Mutating a minibinder against a Frankia sigma factor

A tryptophan lies among valines and leucines at the target site, with arginines and acidic residues around them. The target is a putative RNA polymerase ECF-subfamily sigma factor from Frankia, or possibly one domain of it.

Target sequence: MSGLPERSRALSFPSVWPSEVEKLFDDNAARLRGYLLSVGCPEPDVDDVIQDSILIVARRYASLDRPEMVRTYWYRIASRLAWKLLKERRDRSLPGDPADYLQALPDPVEGAVDPDGRQAALALVHRLPLRQRQVLWLRVVVGFGEAETAEVLQISVGTVKSQFSDAKKNLRKFVEGSGETREEGTN

The binder has 66 residues and three helices, and it starts as: METLKEILKEFLERVKEILKEDSSSSSSSSSRKLAAVLFSIFFSFLSDFEGFDVEELRREFDAFLD

In silico complex, binder last:
Amino acid sequence: MSGLPERSRALSFPSVWPSEVEKLFDDNAARLRGYLLSVGCPEPDVDDVIQDSILIVARRYASLDRPEMVRTYWYRIASRLAWKLLKERRDRSLPGDPADYLQALPDPVEGAVDPDGRQAALALVHRLPLRQRQVLWLRVVVGFGEAETAEVLQISVGTVKSQFSDAKKNLRKFVEGSGETREEGTN
Amino acid sequence: METLKEILKEFLERVKEILKEDSSSSSSSSSRKLAAVLFSIFFSFLSDFEGFDVEELRREFDAFLD
């Protein structure tokens, strides 16, 4: 019940964080940032979501039933906070439900530098339905396995598999559609 | 940073596994295009990392596809 001895070190910087939570943050914050942006969290809010979610994790760490799943837990908390922010923006005067808002990410600046096709690839990914985009990002960029992805999204492993397969199929179709430069055939 | 390099290595290995699972036969043009898209979205979050060398990662990815 009391995990206080583990956090009683008198360090001036991380006064209340378990070392496991510090390592979690150091190893994963950048990938979580990318995930939150990919699911539509506004860029100005992303750092607040990361900070708020890791504080919740730090407060709850000692009472977790499965501390080895803390990374999955963090992603789930952060996803819920991002969803709450998007819902709050909707309540202020934006049309539609939050899913519509998650797909309506800011347009890139016209003529912006696009090294290695970053903006073009993000545009293709954002054509995916939200669930497919979430699964794609978690499996590929974050590196969650199918079971971990299922836990973050609260769906079955079978659904993770089918959503990921559909995401790959759609992305392949998108790149081939834009690459219809092979109208004379494939050979 | 060693943590960033570990993330990059895990990413490249995952893309390799994904491409092999998706195509049981020889690779196709669409599989290479899919890999390029996956790499580009991985890039979208790495621009926020301090000290990250985009050209080094690009070269590593190109070699991986070979």

Nothing here is measured in a lab: every structure and outcome is a computer prediction. Each trial mutates the parent sequence, meaning the best design so far, and is compared with it.

1. Are D22S, L38M and R58K a good idea for binding? Binder D22 and R58 form salt bridges with target R172 and D116, respectively, while binder L38 grazes target L136 and V140. A bad idea, as predicted binding drops, and the parent stays. The variant has no reliable pose. Serine gives up the charge that pairs with R172, one possible cause among the three changes.

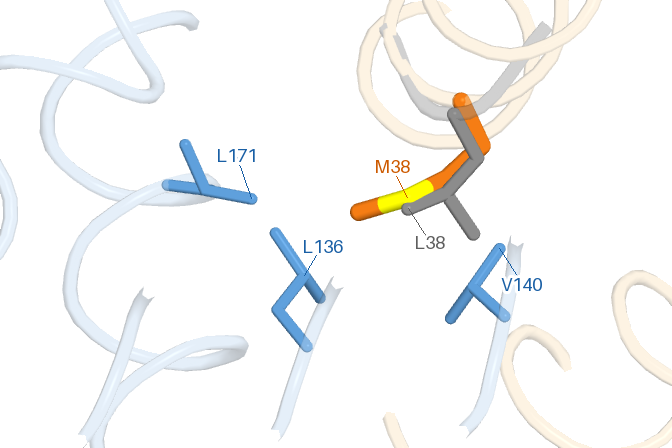
L38M near target L136, V140 and L171, with the old side chain gray, the new one orange and target residues blue. In every panel, a dashed line is a polar contact in that particular model; the description keeps to bonds found in a majority of the models.

2. Are I7L and L38V tolerated without loss of affinity? Binder I7 rests against target R31, and L38 sits at the edge of the target's hydrophobic patch. No, predicted affinity falls, and both are discarded. With no trustworthy pose, the contacts cannot explain why such mild substitutions hurt.

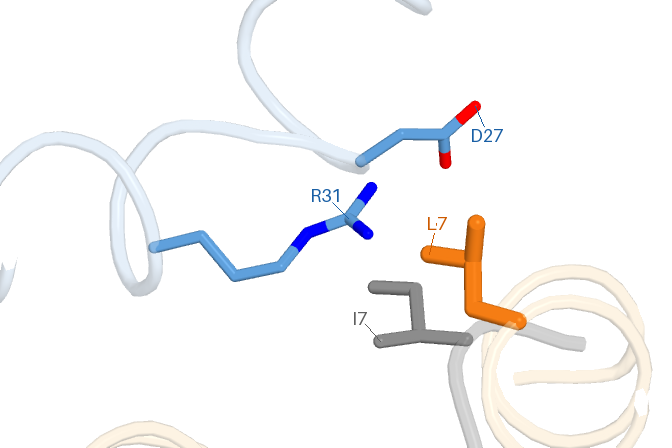
I7L beside target D27 and R31.

3. Do F42Y and F43A damage binding? These helix 2 phenylalanines lie against target V141 and D116, respectively. They don't; predicted binding is stable, and the parent is kept. Binder Y42 still meets V141, while A43 has no lasting contact. Elsewhere, binder S31 gains a hydrogen bond to target R172, and binder T3 leaves target D27. The ring at 43 seems dispensable.

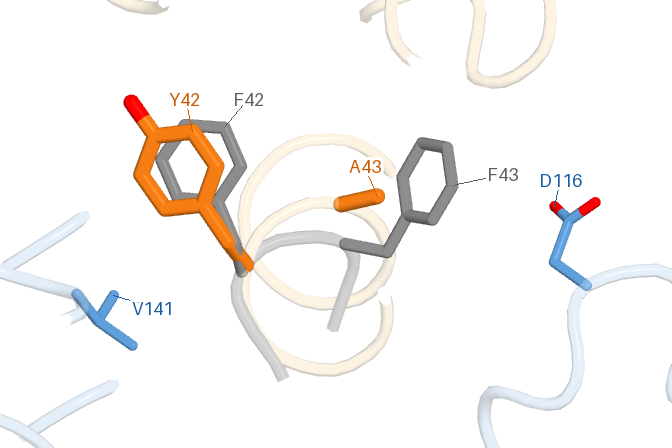
F42Y and F43A with target V141 and D116.

4. What about F11Y, R14K and L34A, good idea or bad? Binder F11 touches target V140, binder L34 touches target L171, and binder R14 hydrogen-bonds to the backbone of target R139 and G143. Bad, with weaker predicted binding, so none is kept. No dependable pose emerges. Lysine offers fewer hydrogen-bond donors than arginine, and alanine covers less surface than leucine; either could matter.

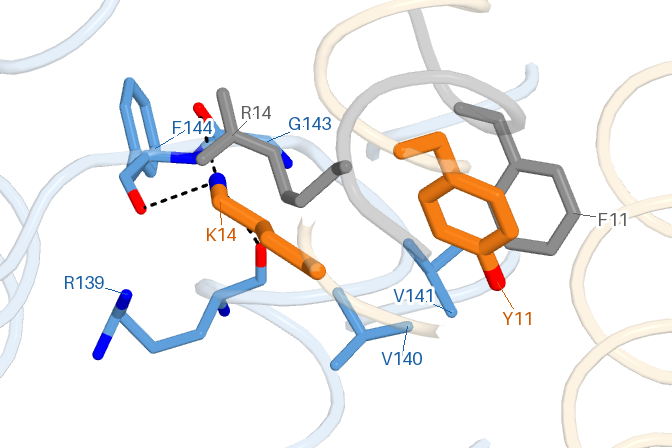
R14K and F11Y near target R139, V140 and G143.

5. Can the binder take K33Y without losing affinity? Its K33, in helix 2, leans on target V175. No, affinity is predicted to fall, and lysine stays. The pose becomes uncertain. This mutation comes alone, so the loss belongs to it: perhaps a rigid ring fits poorly where a flexible chain can lie along the valine.

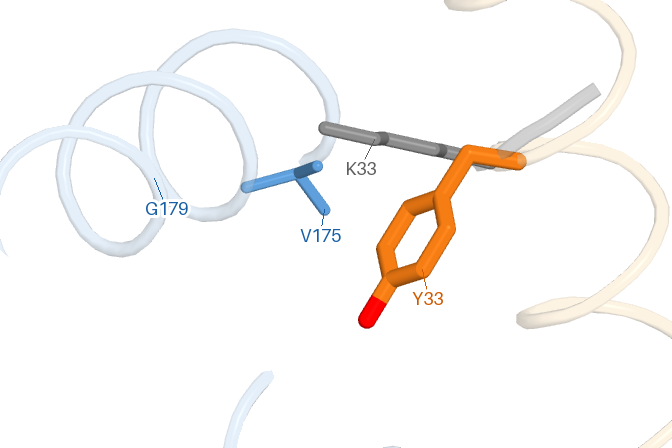
K33Y near target V175 and G179.

6. Do I7V, R14L and S31A harm binding? Binder I7 meets target R31, binder R14 bonds to the target backbone, and binder S31 has no regular partner. They do; predicted binding suffers, and the parent stands. There is no convincing pose. Leucine cannot make arginine's side-chain hydrogen bonds, a plausible cost, though the other mutations may contribute.

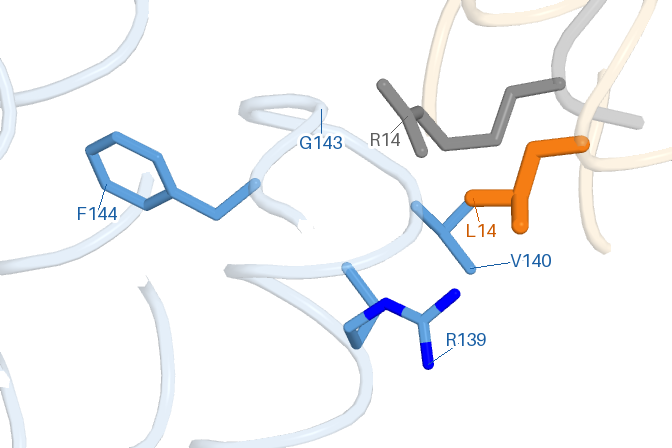
R14L near target R139, V140 and G143.

7. Is F43L a good move or a bad one? The binder's ring lies against target D116. A good one: predicted affinity rises, and this becomes the parent sequence. Binder L43 touches both D116 and target R118, although binder T3, I7 and F45 loosen from target D27, R31 and A30, respectively. An aliphatic chain may suit this charged rim better than a ring does.

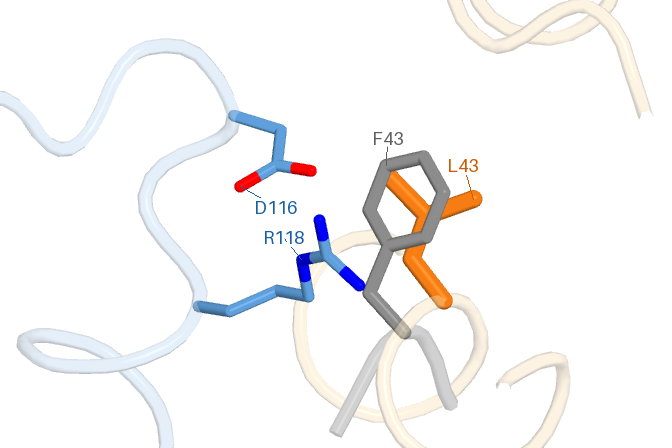
F43L with target D116 and R118.

8. Are F11I, F45L and D48N tolerated? Binder F11 meets target V140, binder F45 covers target G34, W137 and V141, and binder D48 has no stable contact. No, predicted affinity falls sharply, and the set is dropped. The variant cannot be placed with confidence. Two hydrophobic contacts are reshaped at once, so no single mutation can be blamed.

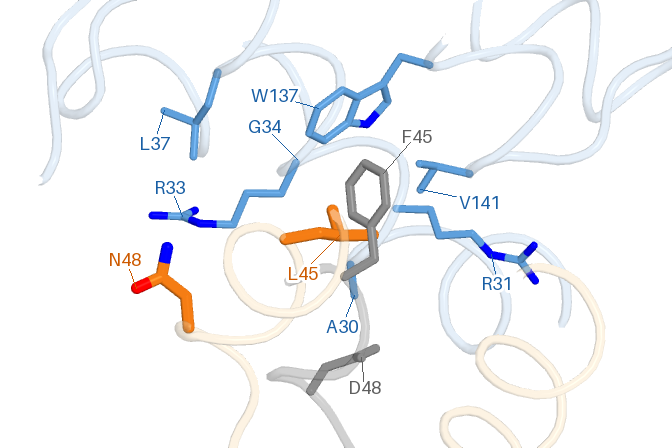
F45L and D48N near target R33, G34, W137 and V141.

9. Do I7S, E21Q and L38D weaken binding? Binder I7 and E21 only brush target R31 and K168, respectively, while binder L38 rests on target V140. They do, by a large predicted margin, and the parent remains. No credible pose is found. The likeliest culprit is aspartate, since burying a charge against hydrophobic residues is costly.

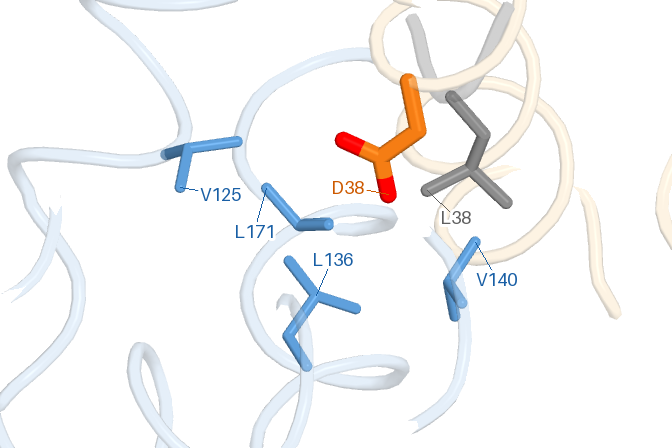
L38D laid onto the parent's pose, near target V125, L136, V140 and L171.

10. Good idea or bad: S26E with V37L? Binder S26, in a loop, has no settled contact, and binder V37 touches target A121. Neither, really. Predicted binding holds steady, and the parent is retained. Binder L37 extends to target L124, L171 and V175, while binder E26 meets target R172 but also nears the like charge of target E176. Repulsion may cancel the extra packing.

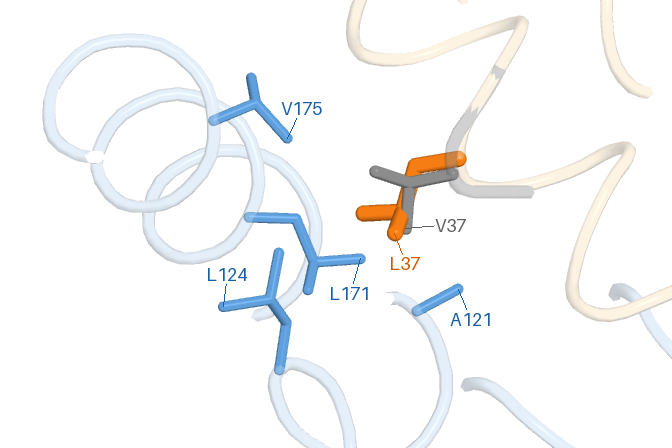
V37L among target A121, L124, L171 and V175.

11. Does affinity survive L38F, I41L and F42M? In this parent, binder L38 touches target V140, binder I41 touches target V125 and W137, and binder F42 has no consistent contact. Yes, and predicted affinity even improves, making a new parent. F38 spans target L136 and V140, L41 meets target A121, L122 and V125, and M42 reaches target V141. Binder D22 adds a salt bridge to target K168, while binder F11 slips off V140. Together, the three probably fill the hydrophobic patch more closely.

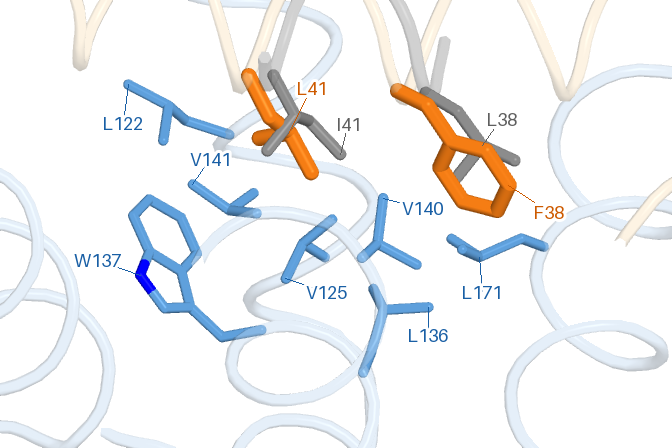
I41L and L38F near target L122, V125, L136 and V140.

12. Does L43K damage binding? Binder L43 currently lies against target R118. It doesn't; predicted binding barely moves, and leucine is kept. Binder K43 forms a salt bridge with target D116, and binder I18 picks up target K168. Trading packing for a charge pair may be an even exchange, as exposed salt bridges compete with water.

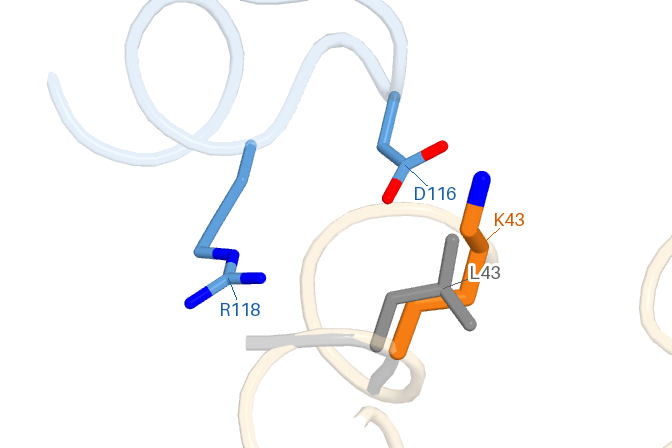
L43K with target D116 and R118.

13. Are S26H and V54A a good idea or a bad one? Binder S26 now touches target R172, while binder V54, in helix 3, has no persistent contact. A good idea: predicted affinity rises, and both enter the parent sequence. H26 stays against R172, and A54 just grazes target D116. Histidine may offer the arginine a broader face without glutamate's charge, but the contacts change too little to settle the cause.

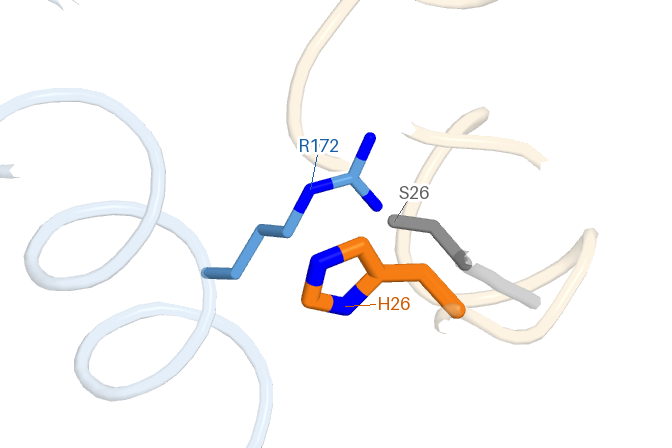
S26H beside target R172.

14. Are D22E, L34K and S40Q accepted without loss of affinity? Binder D22 pairs with target K168 and R172, binder L34 rests on target L171 and R172, and binder S40 hydrogen-bonds to the backbone of target D116. No, the predicted loss is large, and all are rejected. The pose is unreliable. Lysine would put positive charge in a hydrophobic contact flanked by basic residues, and the other two longer side chains may overshoot their partners.

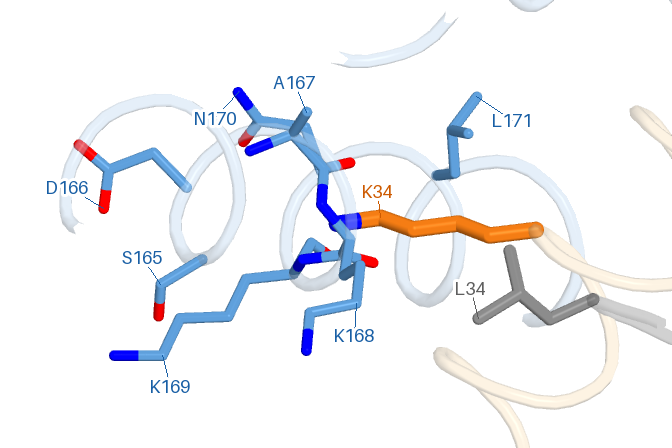
L34K laid onto the parent's pose, near target K168 and L171.

15. Do M1S, F45V and F49Y hurt binding? Binder F45 lies on target R31 and V141, while binder M1 and F49, both outside the helices, make no steady contact. They don't; predicted binding improves, and the parent takes all three. V45 settles against target A30, R31 and W137, Y49 reaches A30, and S1 stays free. Binder S44 gains target R118, while binder R58 loses a hydrogen bond to the backbone of target D116. Compact valine may let its neighbors approach, though its share of the gain is unknown.

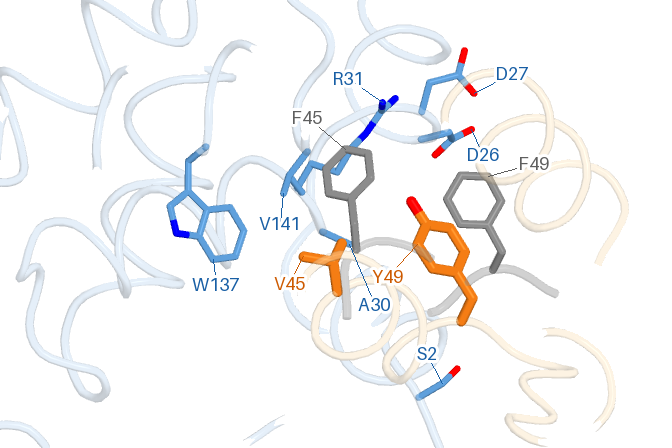
F45V and F49Y near target A30, R31 and W137.

16. Would F11W, R14D and V45F be a good idea? Binder F11 skims target V140, binder R14 bonds to the backbone of target R139, V140 and V141, and binder V45 meets target A30, R31 and W137. A bad idea; predicted binding drops, and the parent stays. W11 gains a hydrogen bond to the V140 backbone, but D14 loses hold of the target. F45 covers target G34, W137 and V141, while binder L41 and M42 leave V141. Aspartate cannot donate to backbone carbonyls, and the ring may crowd its neighbors.

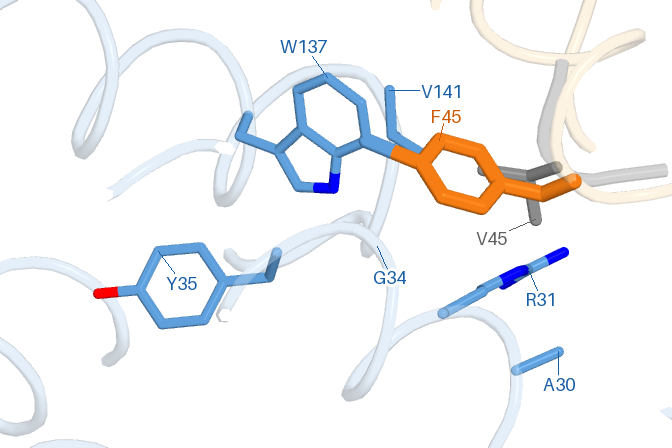
V45F near target G34, W137 and V141.

The best design comes from trial 15, carrying F43L, L38F, I41L, F42M, S26H, V54A, M1S, F45V and F49Y. Its interface is confidently modelled, and it is predicted to bind far better than the start.

Final sequence: SETLKEILKEFLERVKEILKEDSSSHSSSSSRKLAAVFFSLMLSVLSDYEGFDAEELRREFDAFLD

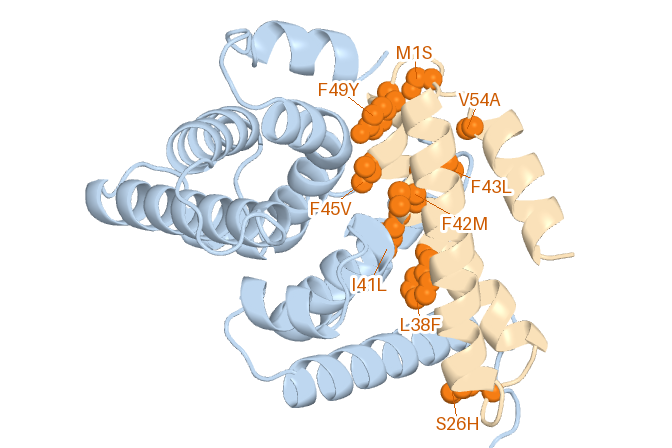
The final complex, with the target pale blue, the binder pale orange and side chains that differ from the start as orange spheres.

The predictions favor a hydrophobic face on binder helix 2: F38 against target L136 and V140, L41 and M42 around target V141, V45 beside target W137, and L34 on target L171. Most of these were tested in groups, so their individual roles are inferred.

Around that core, the predictions favor binder R14 donating hydrogen bonds to the backbone of target R139 to V141, binder D22 pairing with target K168 and R172, binder H26 against R172, and a small polar binder S40 by target D116. At binder position 43, leucine or lysine serves better than phenylalanine. They argue against tyrosine at binder position 33 and, less directly, against charges at 34 or 38 and replacing R14 or D22. Extra contacts alone do not ensure stronger predicted binding.